Q: The target is a SUKH-4 immunity protein from a Micromonosporaceae toxin-antitoxin system: MPADDAQLWQLLRSLDDPDHLEFPANYNHRRARARFNQLAERLDRDFGGQCLVDREVQDASFHGRIDIPAAATATGEQLVIVISNFGDLAVLALENPGVWDDEEAAQVLHPNDTTRIRTALDDLGYTLIPEGPLWKRYDGPGGTLAPDDPWWTRYFDYL

The starting design is a 92-residue minibinder: SNYYLFMKKPSDVKAALEEMKQELKKLLNQIWEVIDMDNPDDMDKLGELFKKLRLLVVQAEAAGDDLEKLKKIAEEYEDLIEEIKEFLKKVQ

A model of the two together, with the target as the first chain:
Amino acid sequence: MPADDAQLWQLLRSLDDPDHLEFPANYNHRRARARFNQLAERLDRDFGGQCLVDREVQDASFHGRIDIPAAATATGEQLVIVISNFGDLAVLALENPGVWDDEEAAQVLHPNDTTRIRTALDDLGYTLIPEGPLWKRYDGPGGTLAPDDPWWTRYFDYL
Amino acid sequence: SNYYLFMKKPSDVKAALEEMKQELKKLLNQIWEVIDMDNPDDMDKLGELFKKLRLLVVQAEAAGDDLEKLKKIAEEYEDLIEEIKEFLKKVQ
């Protein structure tokens, strides 16, 4: 995870290649899917076998989603992991992306859940980033097709 | 194949667009299963096809309930489906 806000934005802007809006340069779909399947198997095992996994190709920027149901979490709420095709980026969201701000979520998230998820993401080479900054209006050089879209749309949108 | 041209309700055309979008996604998934990812010309073409699909989706959302715009976009979806089918044949 980036150490501060400045490092986060340096990362997000460095990944924003205007010549590769659909998927990153040197993207290997089979490798991305294999690694995502390893993550899903590990999180499913760690949380008791009740996770829901979405592997559908929706948009080239989006790779997959894992739902950890409320009954399986120490938090007592559903947790959602979303993976981008760009930068090995991952987001952990409370209930669903866009529902909770980072400060509110931090007060509810249980350390046992977050430690398991962060360790799994780190072991598999994903970069966990905070969700909140991604809801800012997109202002990068890569261009967007909808002028008010957030940075979320650049890395985690689906069709 | 052009059944949407005779539709009178925007909601019916939108349903047809959704069906065509699901077919496009299925075809693109089939391409991922067979494409040689070390072939730069084919990967560039695949990126172009995804960009065309994204543009059509955005245009359809922007069209709202404009029936004639929705029908034109449906024709563009059909053209894209054929383009993707031809590409799938090439890379298989």

Where do they meet?

A: The binder's first helix and following loop lie against the target's Phe23, Tyr27 to Arg30, Val57, Gln58 and Leu159. Its second helix meets target Glu22, Phe23, Ala60, Leu145 and Leu159. Every structure and binding effect here is computed, not measured.

Q: Can you tell me whether K21Q+E33Y damages the interface?

A: Yes, binding is predicted to suffer. Binder Lys21 rests on target Leu159, which Gln21 only grazes. Binder Tyr33 packs against and hydrogen-bonds to target Arg33, but loses Glu33's backbone hydrogen bond to target Arg30. Either change could be responsible.

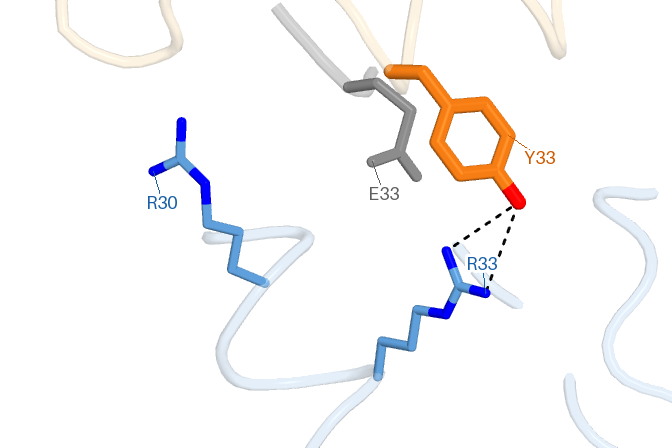
E33Y beside target Arg30 and Arg33, with the old side chain gray, the new one orange and target residues blue. In every panel, a dashed line is a polar contact in that particular model; some don't hold up in repeat predictions, and the text doesn't count them.

Q: Would L53K compromise the binder's hold?

A: Yes, the predicted hold weakens greatly. Binder Leu53 packs against target Leu159, and with lysine no reliable pose emerges. A charge probably suits this nonpolar contact poorly.

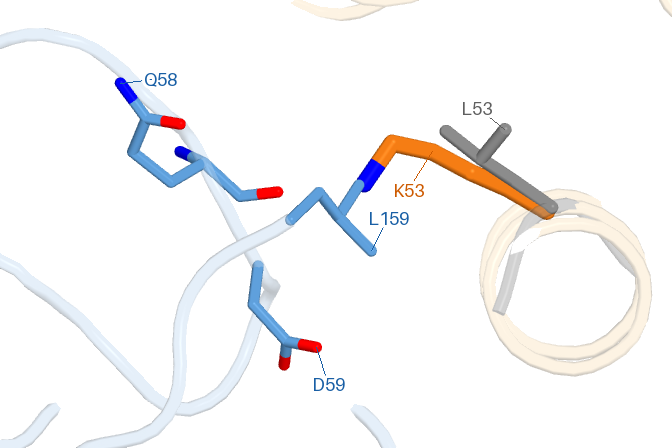
L53K laid onto the earlier pose, near target Gln58, Asp59 and Leu159.

Q: True or false: L53F+R54Q boosts affinity.

A: False; predicted affinity falls. Binder Leu53 and Arg54 touch target Leu159 and Leu145 respectively, while the variant's placement is uncertain. Phenylalanine may be too bulky, or glutamine may lack arginine's reach and charge.

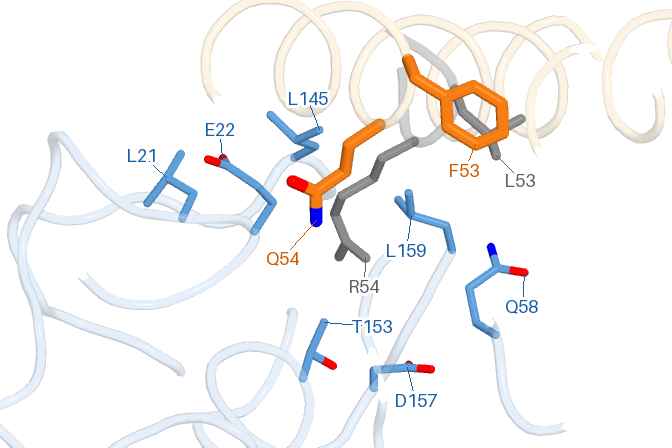
L53F+R54Q near target Glu22, Leu145, Asp157 and Leu159.

Q: Does I35K+F50M+L53K damage the interface?

A: Yes, modelled binding suffers, and no clear pose remains. Originally, binder Ile35 makes a backbone hydrogen bond to target Arg30, and binder Phe50 lies against target Glu22, Phe23 and Ala60. L53K, harmful alone, is the natural suspect.

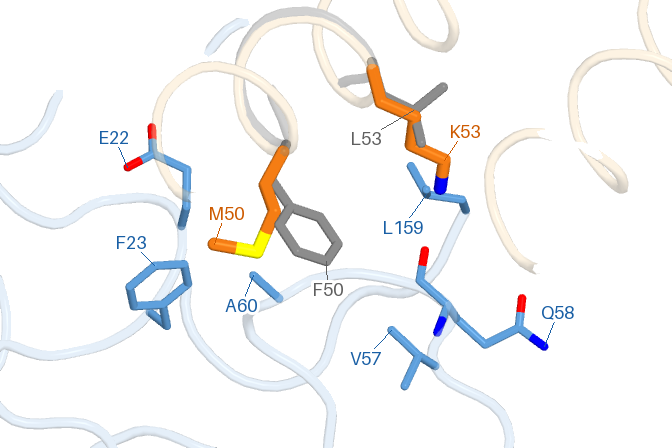
F50M+L53K laid onto the earlier pose, near target Glu22, Phe23, Ala60 and Leu159.

Q: Would I35V+R54P compromise the hold?

A: Yes, severely, in the prediction. With no dependable pose, the old contacts with target Arg30 and Leu145 cannot be traced. Proline lacks a backbone amide hydrogen and may disrupt the binder's second helix.

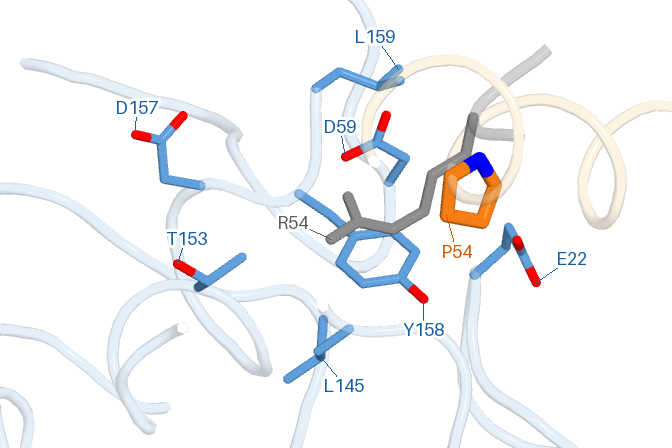
R54P near target Glu22, Leu145, Asp157 and Leu159.

Q: True or false: G47E boosts affinity.

A: True, predicted affinity rises, and this becomes the running best. Binder Gly47, in the second helix, only brushes target Glu22 and Phe23. Glutamate packs against both and hydrogen-bonds to target His20 and the backbone of Leu21 and Glu22. It apparently spans a gap that glycine leaves empty.

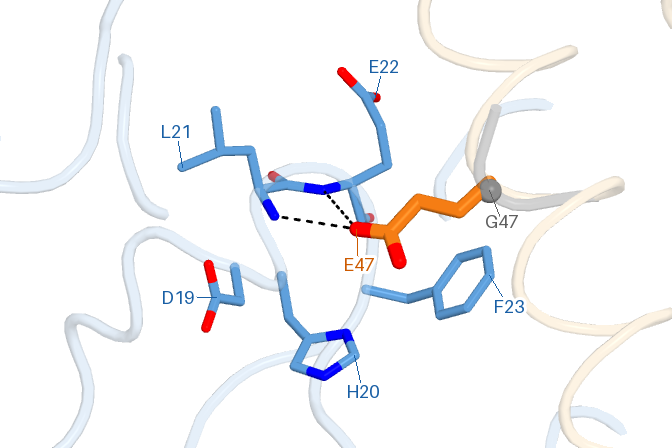
G47E beside target Asp19 to Phe23.

Q: Can you tell me whether I35D+E47M+V58W damages the interface?

A: Yes, predicted binding suffers badly. Binder Met47 touches target Phe23 but loses glutamate's hydrogen bonds. Binder position 58 moves from target Leu145 to Thr144, while position 35 still grazes target Arg30. The pose shifts, gaining hydrogen bonds to target Val57 and Ala60 but losing those to Arg30.

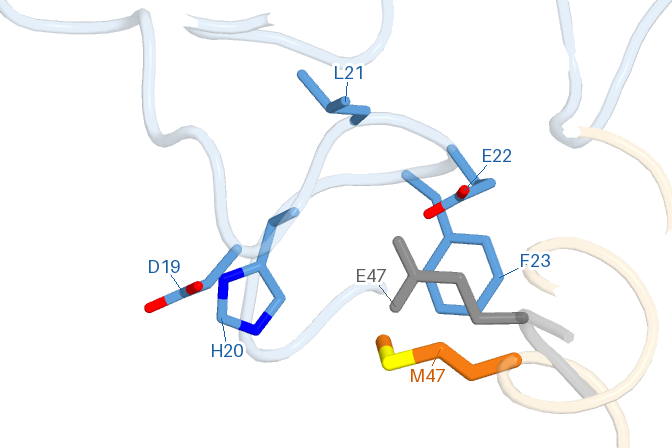
E47M beside target Asp19 to Phe23.

Q: Would E33Y+E47Q+L55V compromise the hold?

A: Yes, the expected hold is far weaker, with no settled pose. In the running best, binder Glu33 forms a salt bridge with target Arg33, binder Glu47 bonds to the target's His20 loop, and binder Leu55 skims target Leu145. Removing both negative charges may be the cost.

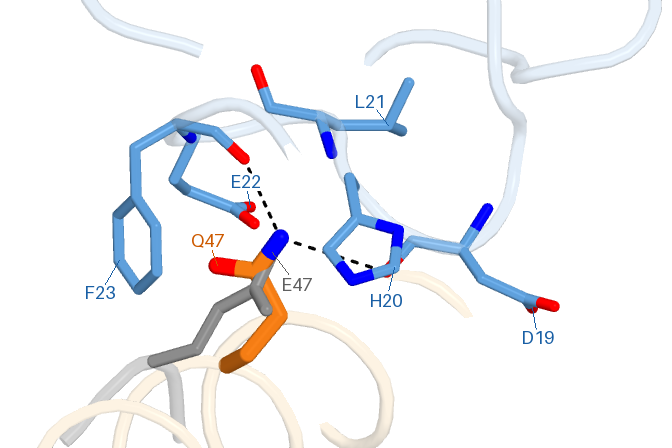
E47Q beside target Asp19 to Phe23.

Q: True or false: W32T+F50L+V58M boosts affinity.

A: False; computed affinity drops sharply, and the binder cannot be placed reliably. Beforehand, its Trp32 covers target Phe23, Tyr27 and His29, its Phe50 meets target Glu22, Asp59 and Ala60, and its Val58 touches target Leu145. Smaller side chains probably cannot replace those broad aromatic faces.

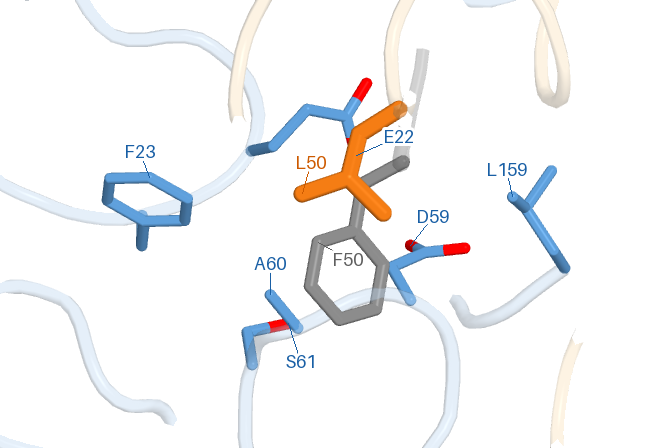
F50L near target Glu22, Phe23, Asp59 and Ala60.

Q: Does E47D+E48D+L55I damage the interface?

A: Yes, binding is expected to suffer. Binder Asp47 keeps the charge and touches target Phe23, but loses the hydrogen bonds, presumably because it is shorter. Binder position 48 has no stable contact either way, and Ile55 leans on target Thr144.

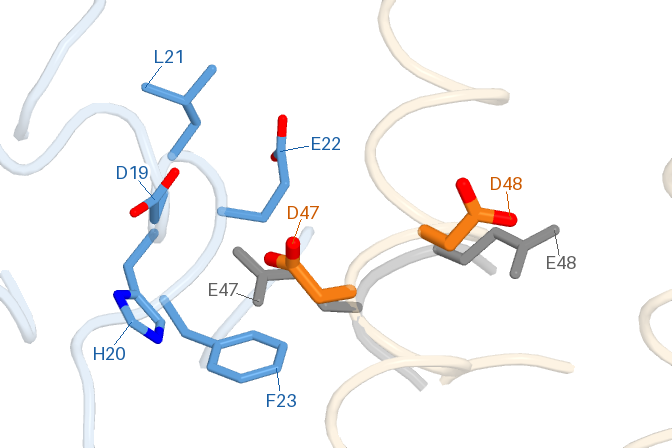
E47D+E48D with target Asp19 to Phe23.

Q: Would E47V+F50W+R54Q compromise the hold?

A: Yes, the modelled hold loosens. Binder Val47 makes no lasting contact, and Trp50 trades target Glu22 and Ala60 for Phe23 and Leu159. Binder Gln54 hydrogen-bonds to target Thr144 and Tyr158 but gives up arginine's salt bridges with target Glu22 and Asp157. The new contacts apparently do not cover the losses.

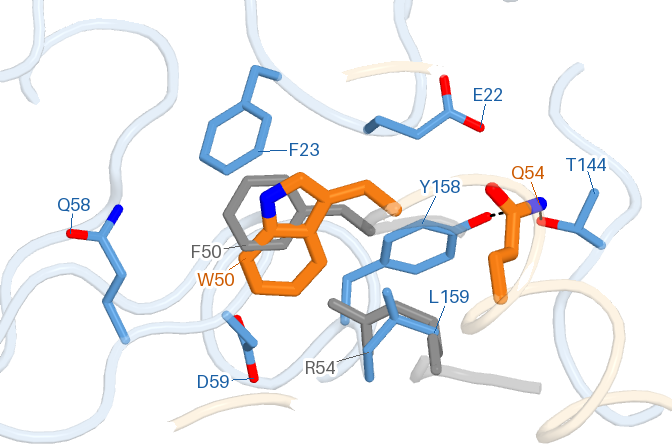
F50W+R54Q near target Phe23, Asp59, Thr144, Tyr158 and Leu159.

Q: True or false: K21Y+K51H boosts affinity.

A: True, computed affinity goes up, and both changes join the running best. Where binder Lys21 rests on target Leu159, Tyr21 hydrogen-bonds to its backbone. Binder Lys51 hardly reaches target Glu22, whereas His51 hydrogen-bonds to it and packs against it and target Leu21. Binder Glu47 also gains a bond to the backbone of target Phe23. Neither change can take sole credit.

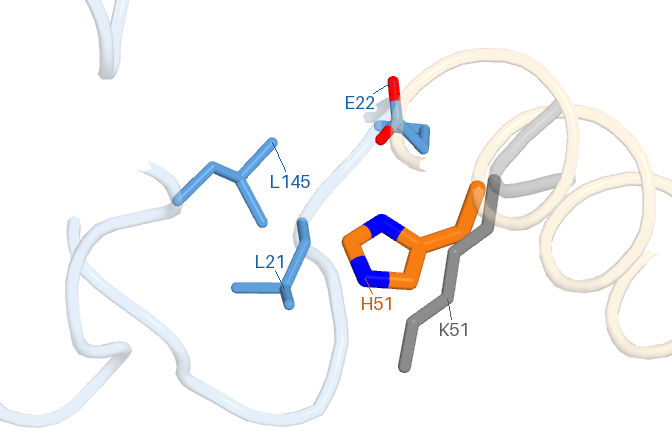
K51H near target Leu21, Glu22 and Leu145.

Q: Can you tell me whether D44H damages the interface?

A: No, predicted binding holds about level. Binder Asp44 only brushes target His20, and histidine finds no regular partner, so little seems at stake here. The running best keeps aspartate.

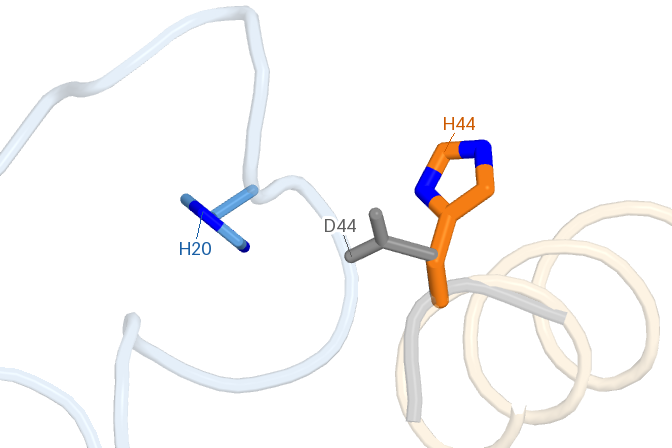
D44H with target His20.

Q: Would K25F+H51Y+L55P compromise the hold?

A: Yes, it is predicted to weaken. Binder Phe25 adds packing against target Gln58, Ala60 and Leu159. Binder Tyr51 swaps histidine's bond to target Glu22 for bonds to the backbone of target Asp19 and Leu21. Binder Pro55 still touches target Leu145 but may strain the helix, and binder Glu47 loses its bond to target Phe23.

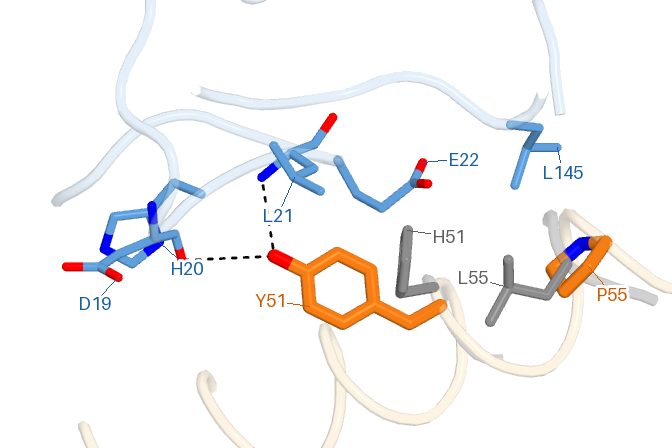
H51Y+L55P near target Asp19, Leu21, Glu22 and Leu145.

Q: True or false: Y21N+R54E boosts affinity.

A: False; predicted affinity falls steeply, leaving no trustworthy pose. The changes remove binder Tyr21, which bonds to target Leu159, and binder Arg54, which pairs with target Glu22. A glutamate is probably repelled by that acidic neighbourhood.

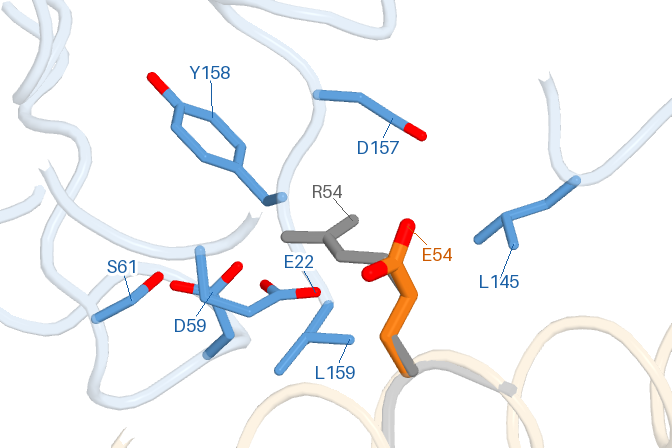
R54E laid onto the earlier pose, near target Glu22, Asp59, Leu145 and Asp157.

Q: Does F6G+L24A+L55I damage the interface?

A: No, it is predicted to benefit binding and becomes the running best. Binder positions 6, in a loop, and 24, in the first helix, have no consistent target contact before or after. Binder Ile55 meets target Leu145 as leucine does. Binder His51 gains contact with that residue too, while binder Phe50 loses target Phe23. These contacts do not explain the gain.

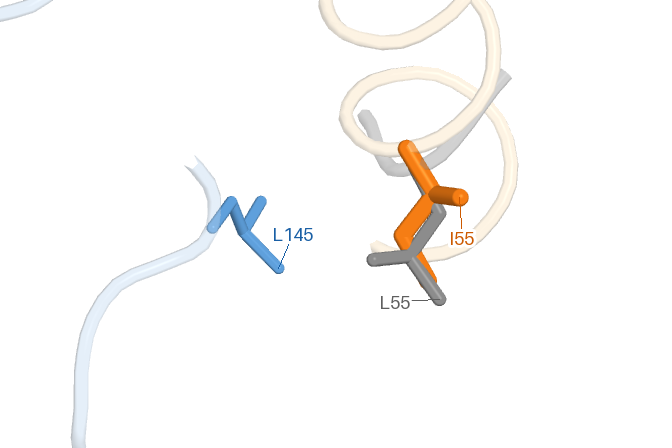
L55I beside target Leu145.

Q: Which design is best overall?

A: The one carrying F6G+K21Y+L24A+G47E+K51H+L55I, which has a confidently modelled interface and is predicted to bind far better than the start: SNYYLGMKKPSDVKAALEEMYQEAKKLLNQIWEVIDMDNPDDMDKLEELFHKLRILVVQAEAAGDDLEKLKKIAEEYEDLIEEIKEFLKKVQ

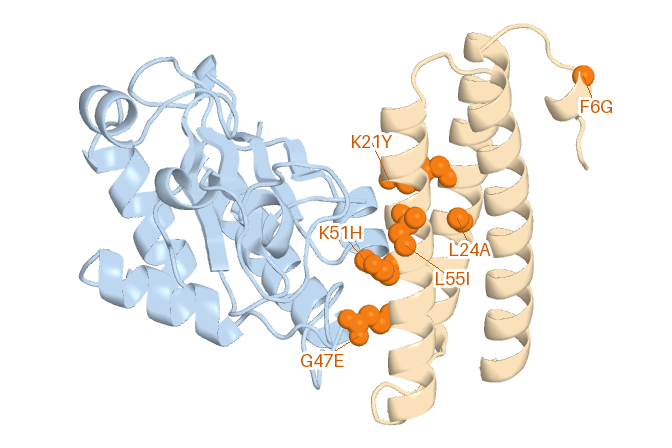
The final complex, with the target pale blue, the binder pale orange and side chains that differ from the start as orange spheres.

Q: What does this target want from a binder?

A: The predictions most clearly favor glutamate at binder position 47, with the length and hydrogen-bond acceptors to engage target His20 to Phe23. Along the same helix they favor leucine at 53 against target Leu159 and, judging from combined changes, arginine at 54 beside target Glu22 and Asp157. Binder Tyr21 and His51, rings that can also hydrogen-bond, are favored as a pair.

The best design also keeps aromatic Trp32 and Phe50 for broad packing, Glu33 opposite target Arg33, and aliphatic residues at 55 and 58 against target Leu145, though none is tested alone. The predictions disfavor lysine at 53, along with designs that replace binder Glu47 or Arg54, shrink those aromatics, or put proline in the second helix.